The starting design was a 118-residue nanobody set against a largely helical face of the FAD assembly factor SdhE from a Candidatus Competibacteraceae bacterium. All structures and binding effects described here were computed, not measured in a laboratory.

Target: MKELDLLTLGYLERHYAAASAEERQAFAELLELQDPVLMSYMVGRATPAEPITAKVVNVMRTLLNDADAS

Starting design: QVQLVESGGGLVQAGGSLRLSCAASRSSFRILIMGWYRQAPGKQRELVADISGEGGTYYADSVKGRFTIARDNAKNTAYLQMNSLKPEDTAVYYCNAIFDGDTVRNLWGQGTQVTVSS

Here is the predicted structure of the unmutated complex.
Amino acid sequence: MKELDLLTLGYLERHYAAASAEERQAFAELLELQDPVLMSYMVGRATPAEPITAKVVNVMRTLLNDADAS
Amino acid sequence: QVQLVESGGGLVQAGGSLRLSCAASRSSFRILIMGWYRQAPGKQRELVADISGEGGTYYADSVKGRFTIARDNAKNTAYLQMNSLKPEDTAVYYCNAIFDGDTVRNLWGQGTQVTVSS
């Protein structure tokens, strides 16, 4: 899914290098989700219960707001 | 169709060294991050080290100065050199790759046992 690719590649480019070990692990675990589930997190229809995972999702949501070019 | 092939584990005495390898087989995809996680019995899996396509490295505090991660870009293979091994390093080590194919995806290797005896 192109929208998810933009968010995941944007996180890798802009945030991953500064992320903690736990944030890196949470990001890797998010990539195991089915695309519809991950997309529901990105658009705010659901939020992960685990706080570290929710933090990573919140960062990725900011990339969605900043992604105006296609 | 992408698989990670791990090797290099085993039994070693404390203070010894091992080198783990992880190769991405049959991959035309761009491998963005490669790394290792480890899991000891009864514990959660934890990140040990990873390396980006640009060569940027990250190490858990518990392994800094003892482990070195490197990447062979021509072979899509990462290596984890583990020196000064301690019994606390005993775990199953799982290779992980994040790659850009049709979508960005995450893969785990089968795991390789590392046992450090005192």

Numbering is sequential along each chain, not by an antibody scheme. In the binder's CDR1 loop, L32 and I33 rested on target L12, with I33 also reaching target Y16. In CDR2, D50 formed a hydrogen bond and a salt bridge with target Y16 and R24 respectively, while Y58 lay against target A21 and R24. In CDR3, I98 met target F27 and L31, V104 covered target D5, T8 and L9, and N106 hydrogen-bonded to the backbone of target A28. Framework residues Y37, R45, L47 and W108 completed the interface.

## Step 1: positions 33, 100, 102 and 103

Combining I33→V in CDR1 with D100→L, D102→S and T103→I in CDR3 left the starting design the better predicted binder. The shorter V33 no longer reached target L12. I103 settled against target D5, but binder V104 lost its backbone hydrogen bond to that residue. Either loss may have mattered.

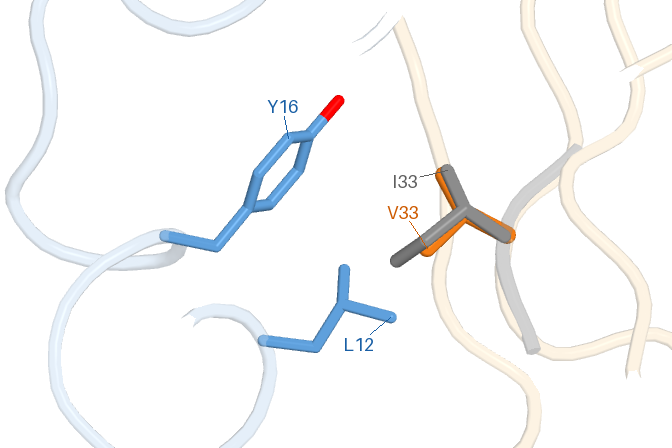
I33→V beside target L12 and Y16, with the old side chain gray, the new one orange and target residues blue. The close-ups each come from a single predicted structure, whose polar contacts are dashed; the text goes by what most predictions agree on, which may be fewer bonds.

## Step 2: positions 50 and 98

With D50→E and I98→D, the binder was predicted to bind far less tightly. No reliable pose emerged. Glutamate may have been too long for the bonds to target Y16 and R24, and aspartate brought charge to a hydrophobic patch.

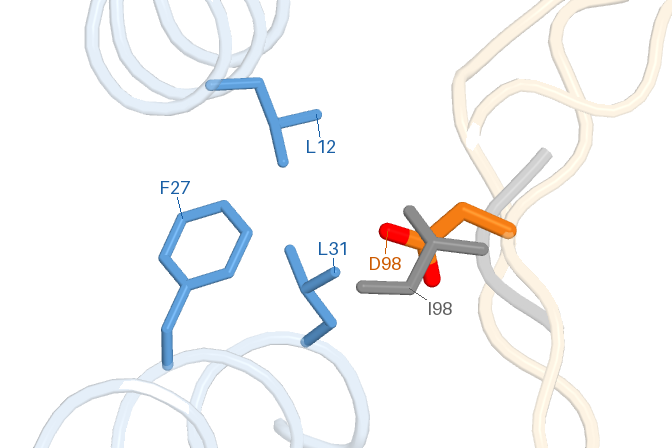
I98→D overlaid on the earlier pose, near target L12, F27 and L31.

## Step 3: positions 33, 58, 102 and 106

Together, I33→Y, Y58→F, D102→G and N106→Q boosted predicted binding, and the variant became the working design. Lacking a hydroxyl, F58 gave up the hydrogen bond to target A21 but lay against target S20, A21 and R24. The longer Q106 kept its bond to target A28 and added packing there. Y33 and G102 had the same partners as their predecessors. No single edit could be credited.

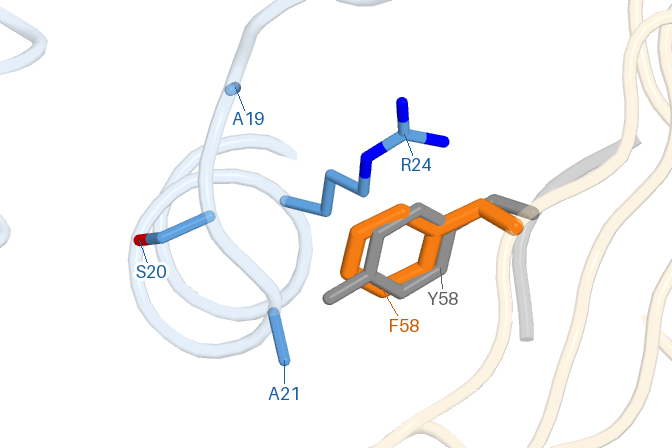
Y58→F beside target S20, A21 and R24.

## Step 4: positions 30 and 58

The variant with R30→Y in CDR1 and F58→E performed far worse than the working design in the predictions. It could not be placed with confidence. Binder R30 had held no lasting contact, so the likelier cause was trading the ring against target A21 and R24 for a flexible acid.

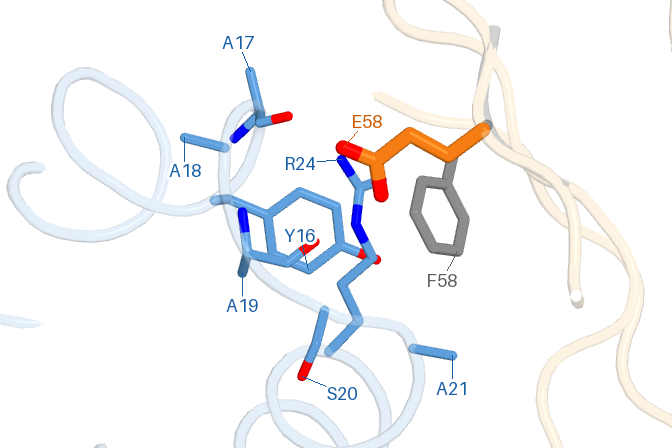
F58→E overlaid on the earlier pose, near target S20, A21 and R24.

## Step 5: positions 32 and 105

L32→V with R105→E gave a better predicted binder than the working design, and both edits were kept. V32 sat against target L12, which the leucine had by then only grazed, and binder V104 regained its backbone hydrogen bond to target D5. CDR3 position 105 made no stable contact before or after, so any contribution from it was probably indirect.

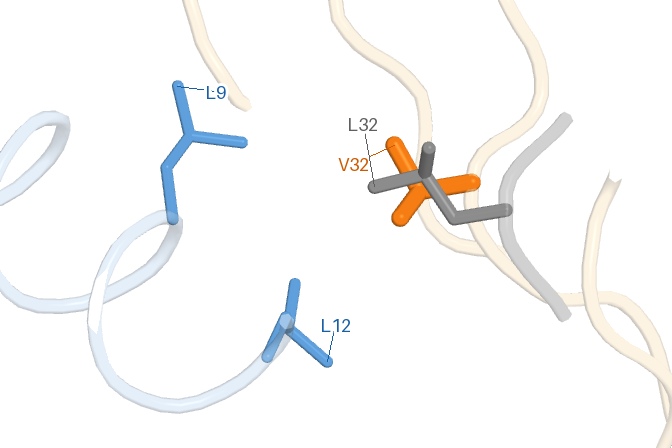
L32→V beside target L9 and L12.

## Step 6: position 33

With the reversion Y33→I, modelled binding tightened, and the edit was carried forward. Both side chains contacted target L12 and Y16, but binder I98 now also reached target L31. The smaller residue may have let neighbouring positions seat better, which suggests that step 3 owed its gain to its other edits.

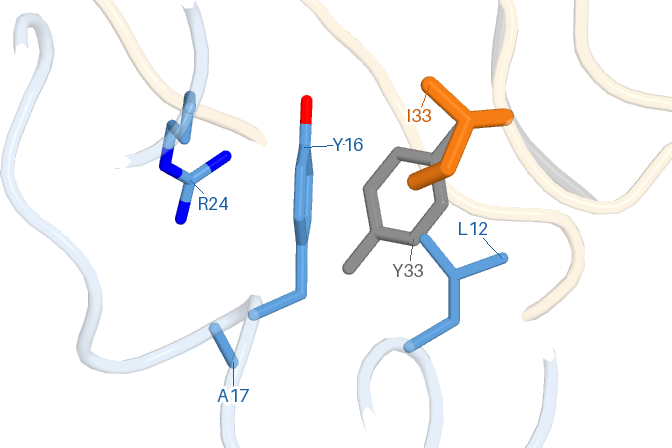
Y33→I beside target L12 and Y16.

## Step 7: positions 30, 50, 98 and 104

The set R30→H, D50→P, I98→F and V104→Y severely compromised predicted binding. With no trustworthy pose, the cause remained uncertain. Proline cannot reproduce the aspartate's bonds to target Y16 and R24, and two new rings may have crowded CDR3.

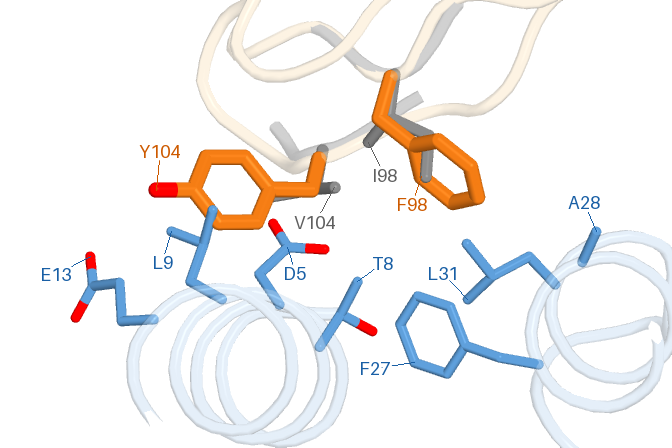
V104→Y and I98→F overlaid on the earlier pose, near target D5, T8, L9, F27 and L31.

## Step 8: position 33

The I33→F variant was predicted to perform worse than the working design. The ring still met target L12 and Y16, but binder D50 lost its packing against target Y16, I98 its contact with target L31, and V104 its hydrogen bond to target D5. As with tyrosine, aromatic bulk here seemed to unsettle other contacts.

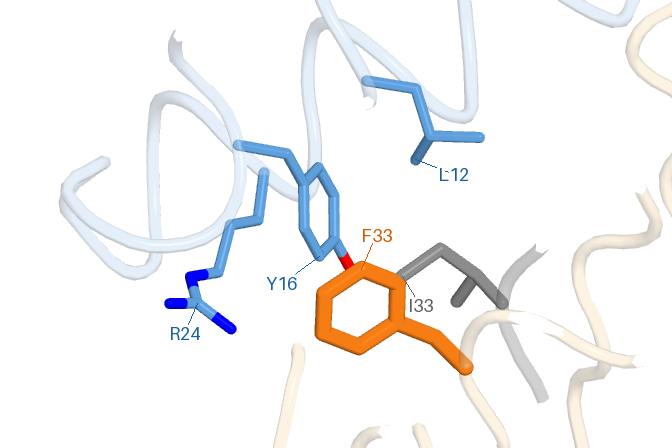
I33→F beside target L12, Y16 and R24.

## Step 9: position 103

Between the T103→K variant and the working design, the predictions favored the working design. Lysine lay against target D5, which threonine had only brushed, while binder V104 lost both its packing and its hydrogen bond there. An attractive charge pairing apparently displaced a more useful contact.

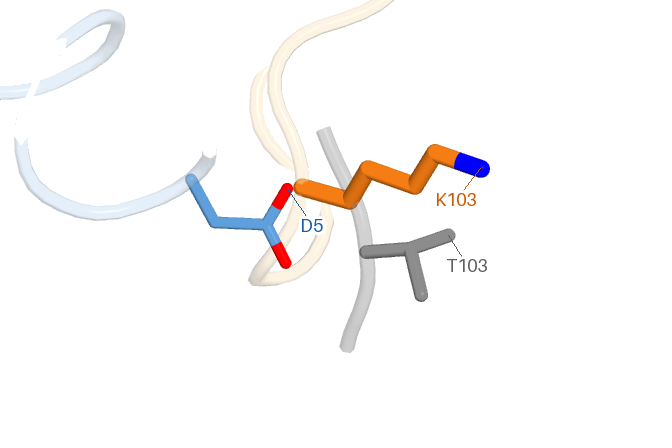
T103→K beside target D5.

## Step 10: position 104

With V104→H, the binder was expected to hold the target less tightly. Histidine left the valine's site on target D5, T8 and L9 and hydrogen-bonded to target D35 instead. Binder T103 gained bonds to target L4 and D5, suggesting a shifted loop that did not make up for the vacated site.

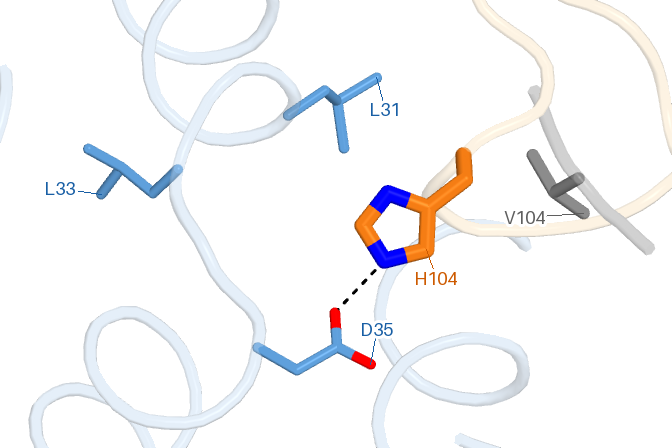
V104→H near target L31, L33 and D35, with the old binder overlaid on the new pose.

## Step 11: positions 30, 100, 103 and 104

Introducing R30→I, D100→W, T103→N and V104→N sharply weakened computed binding. W100 gained packing against target L9, but N104 held no lasting contact, and I30 and N103 made little or none. Losing the nonpolar valine was a plausible cause, though it was not isolated.

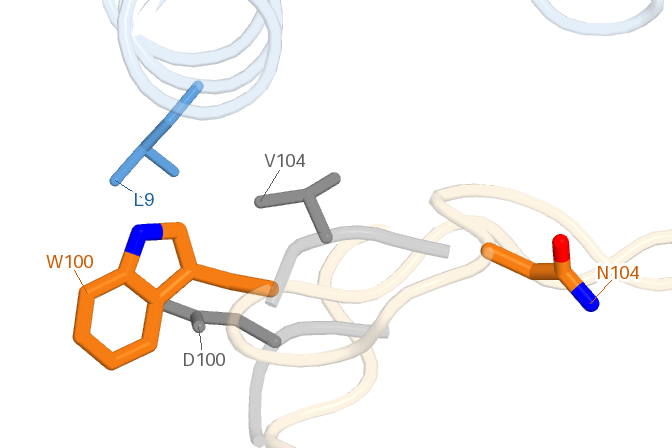
V104→N and D100→W near target L9, with the old binder overlaid on the new pose.

## Step 12: positions 50 and 102

The variant carrying D50→Y and G102→P fell far below the working design in predicted binding. Its placement was unresolved. Tyrosine removed the charge that had paired with target R24, while proline may have restricted the CDR3 backbone.

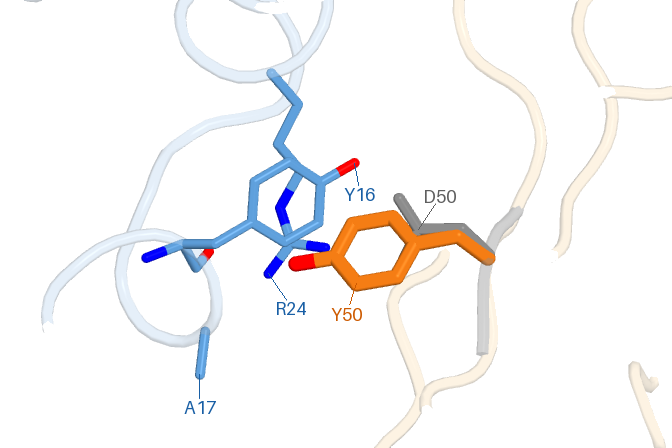
D50→Y overlaid on the earlier pose, near target Y16 and R24.

## Step 13: positions 32, 58, 100 and 103

Against a variant with V32→I, F58→R, D100→E and T103→Y, the working design was by far the better predicted binder. The variant had no dependable pose. Arginine at binder position 58 would put a positive charge beside target R24, one possible cause among several.

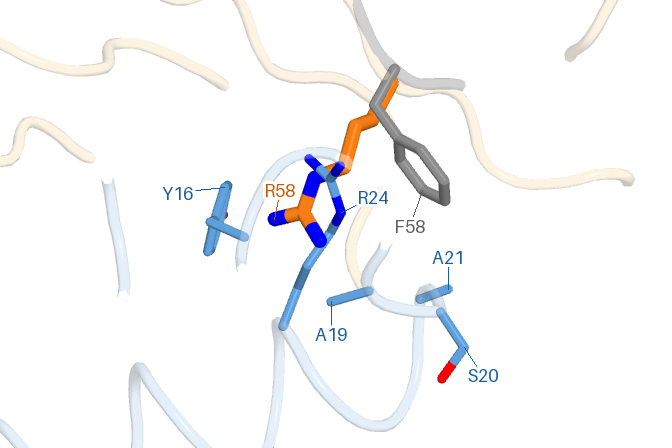
F58→R overlaid on the earlier pose, near target A21 and R24.

## Step 14: position 104

With V104→Y alone, modelled binding became much weaker. Tyrosine covered target D5, T8 and L9 and even reached target L12, but the backbone hydrogen bond to target D5 was gone, and binder I98 lost target L31. The site seemed too confined to take a ring without disturbance.

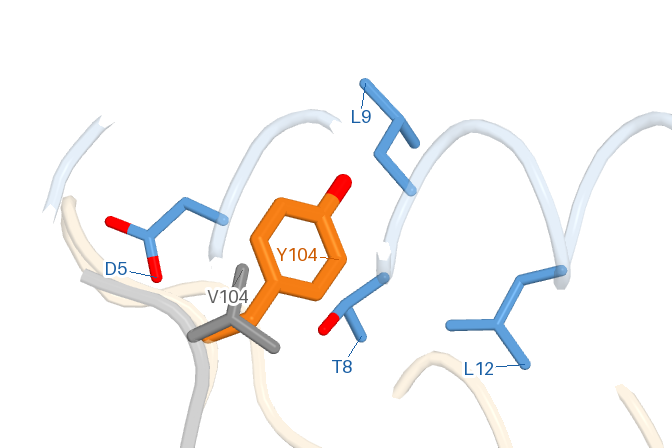
V104→Y beside target D5, T8, L9 and L12.

## Step 15: position 98

I98→F compromised predicted binding. Phenylalanine kept target L12 and L31 and added target F27 and A28, yet binder V104 came away from target D5 and binder Q106 from target L31. The wider local contact appeared to come at the expense of the rest of CDR3.

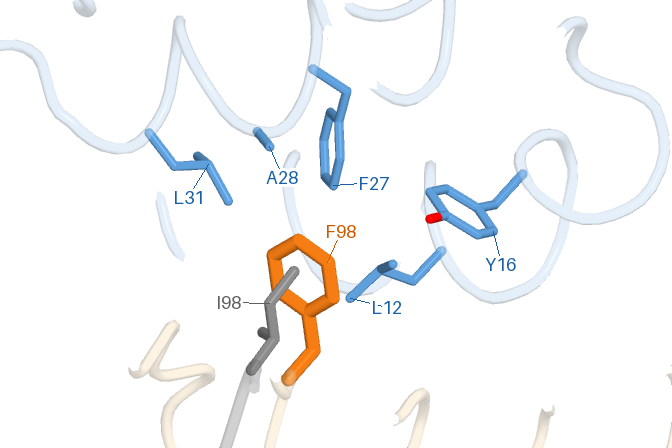
I98→F beside target L12, F27, A28 and L31.

## Step 16: position 103

The T103→D variant performed on par with the working design in the predictions and was not kept. Where threonine had skimmed target D5, aspartate placed a like charge nearby. The position may be peripheral enough to tolerate that repulsion.

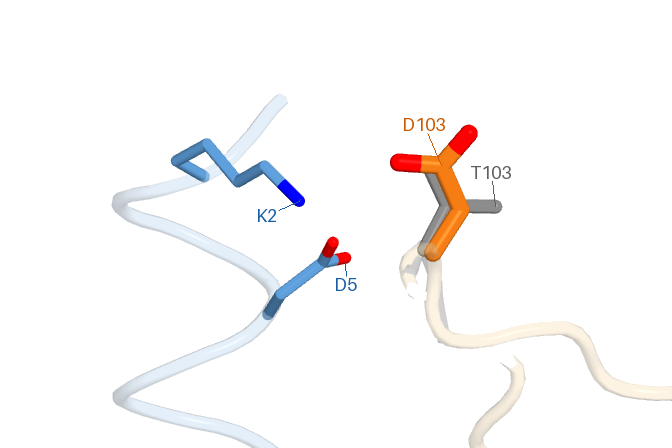
T103→D beside target K2 and D5.

## Step 17: position 30

Of the R30→T variant and the working design, neither was the better predicted binder, so arginine stayed. Only a glancing contact with target L9 disappeared, consistent with a minor role for this side chain.

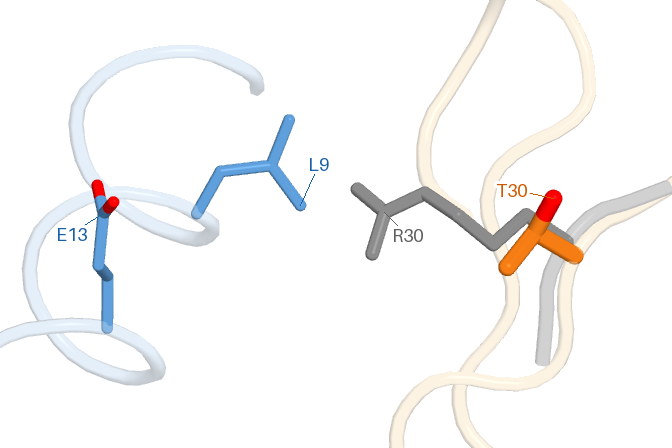
R30→T near target L9 and E13.

## Step 18: positions 33 and 104

With I33→Y and V104→S, the binder was computed to bind far less tightly. No convincing pose was found. Tyrosine had already fared worse than isoleucine at position 33, and the small, polar serine probably offered little packing to target T8 and L9.

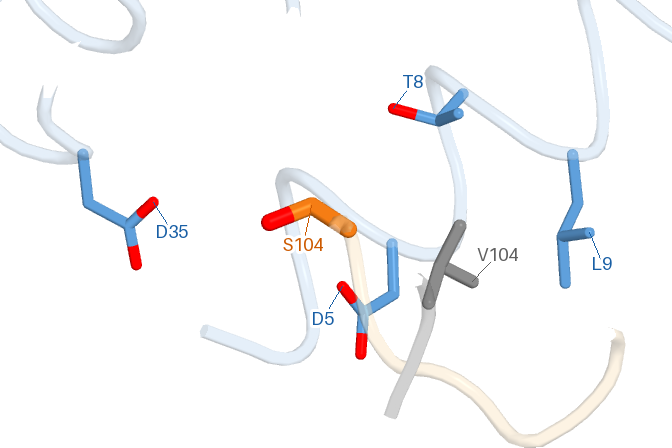
V104→S overlaid on the earlier pose, near target D5, T8 and L9.

## Step 19: positions 33, 58, 98 and 100

Combining I33→T, F58→H, I98→P and D100→N greatly reduced predicted binding. The complex could not be modelled reliably. Three hydrophobic contact residues changed at once, which plausibly eroded packing against target L12, Y16, A21 and L31.

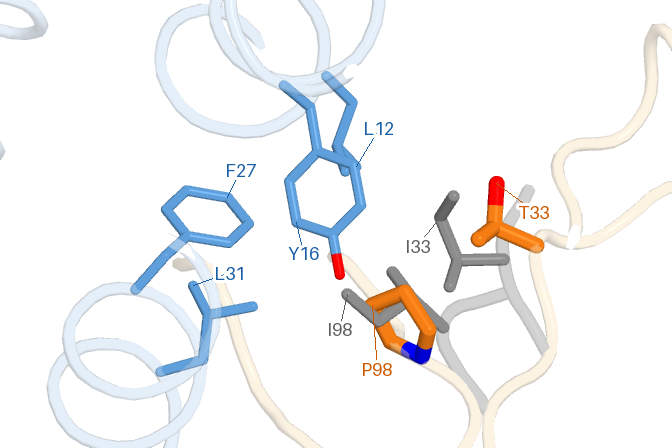
I98→P and I33→T overlaid on the earlier pose, near target L12, Y16, F27 and L31.

## The final design

The best design was the one reached in step 6, carrying L32→V, Y58→F, D102→G, R105→E and N106→Q. It was predicted to bind far better than the start, with a confidently modelled interface.

Final design: QVQLVESGGGLVQAGGSLRLSCAASRSSFRIVIMGWYRQAPGKQRELVADISGEGGTFYADSVKGRFTIARDNAKNTAYLQMNSLKPEDTAVYYCNAIFDGGTVEQLWGQGTQVTVSS

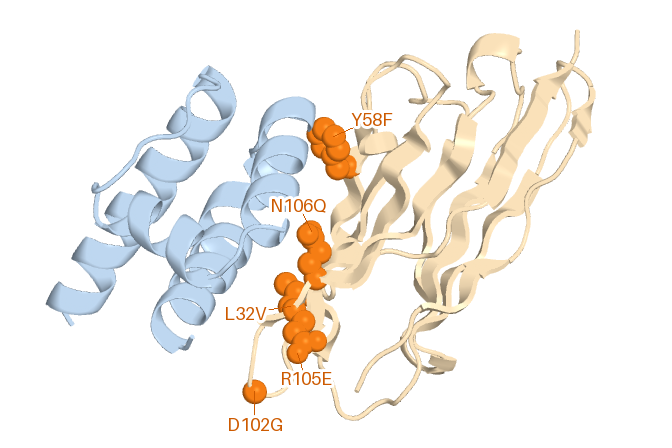
The final complex, with the target pale blue, the binder pale orange and side chains that differ from the start as orange spheres.

## What the target wants

The predictions favored compact, branched hydrophobic residues on the target's nonpolar patch: binder V32 and I33 on target L12, I98 on target L12 and L31, and V104 on target T8 and L9 with a backbone hydrogen bond to target D5. Binder D50 supplied a short acid for target Y16 and R24, and every variant replacing it fared far worse, although always alongside other edits. The favored design also placed an aromatic F58 against target A21 and R24 and a hydrogen-bonding Q106 at target A28. Its framework contributed Y37 and L47 at target Q25 and a salt bridge from R45 to target E32.

The predictions disfavored aromatic rings at binder positions 33, 98 and 104, and lysine at 103. Less directly, they argued against small polar residues at 104 and charge at 58. Touching more of the target did not improve predicted binding when it cost the contacts already in place.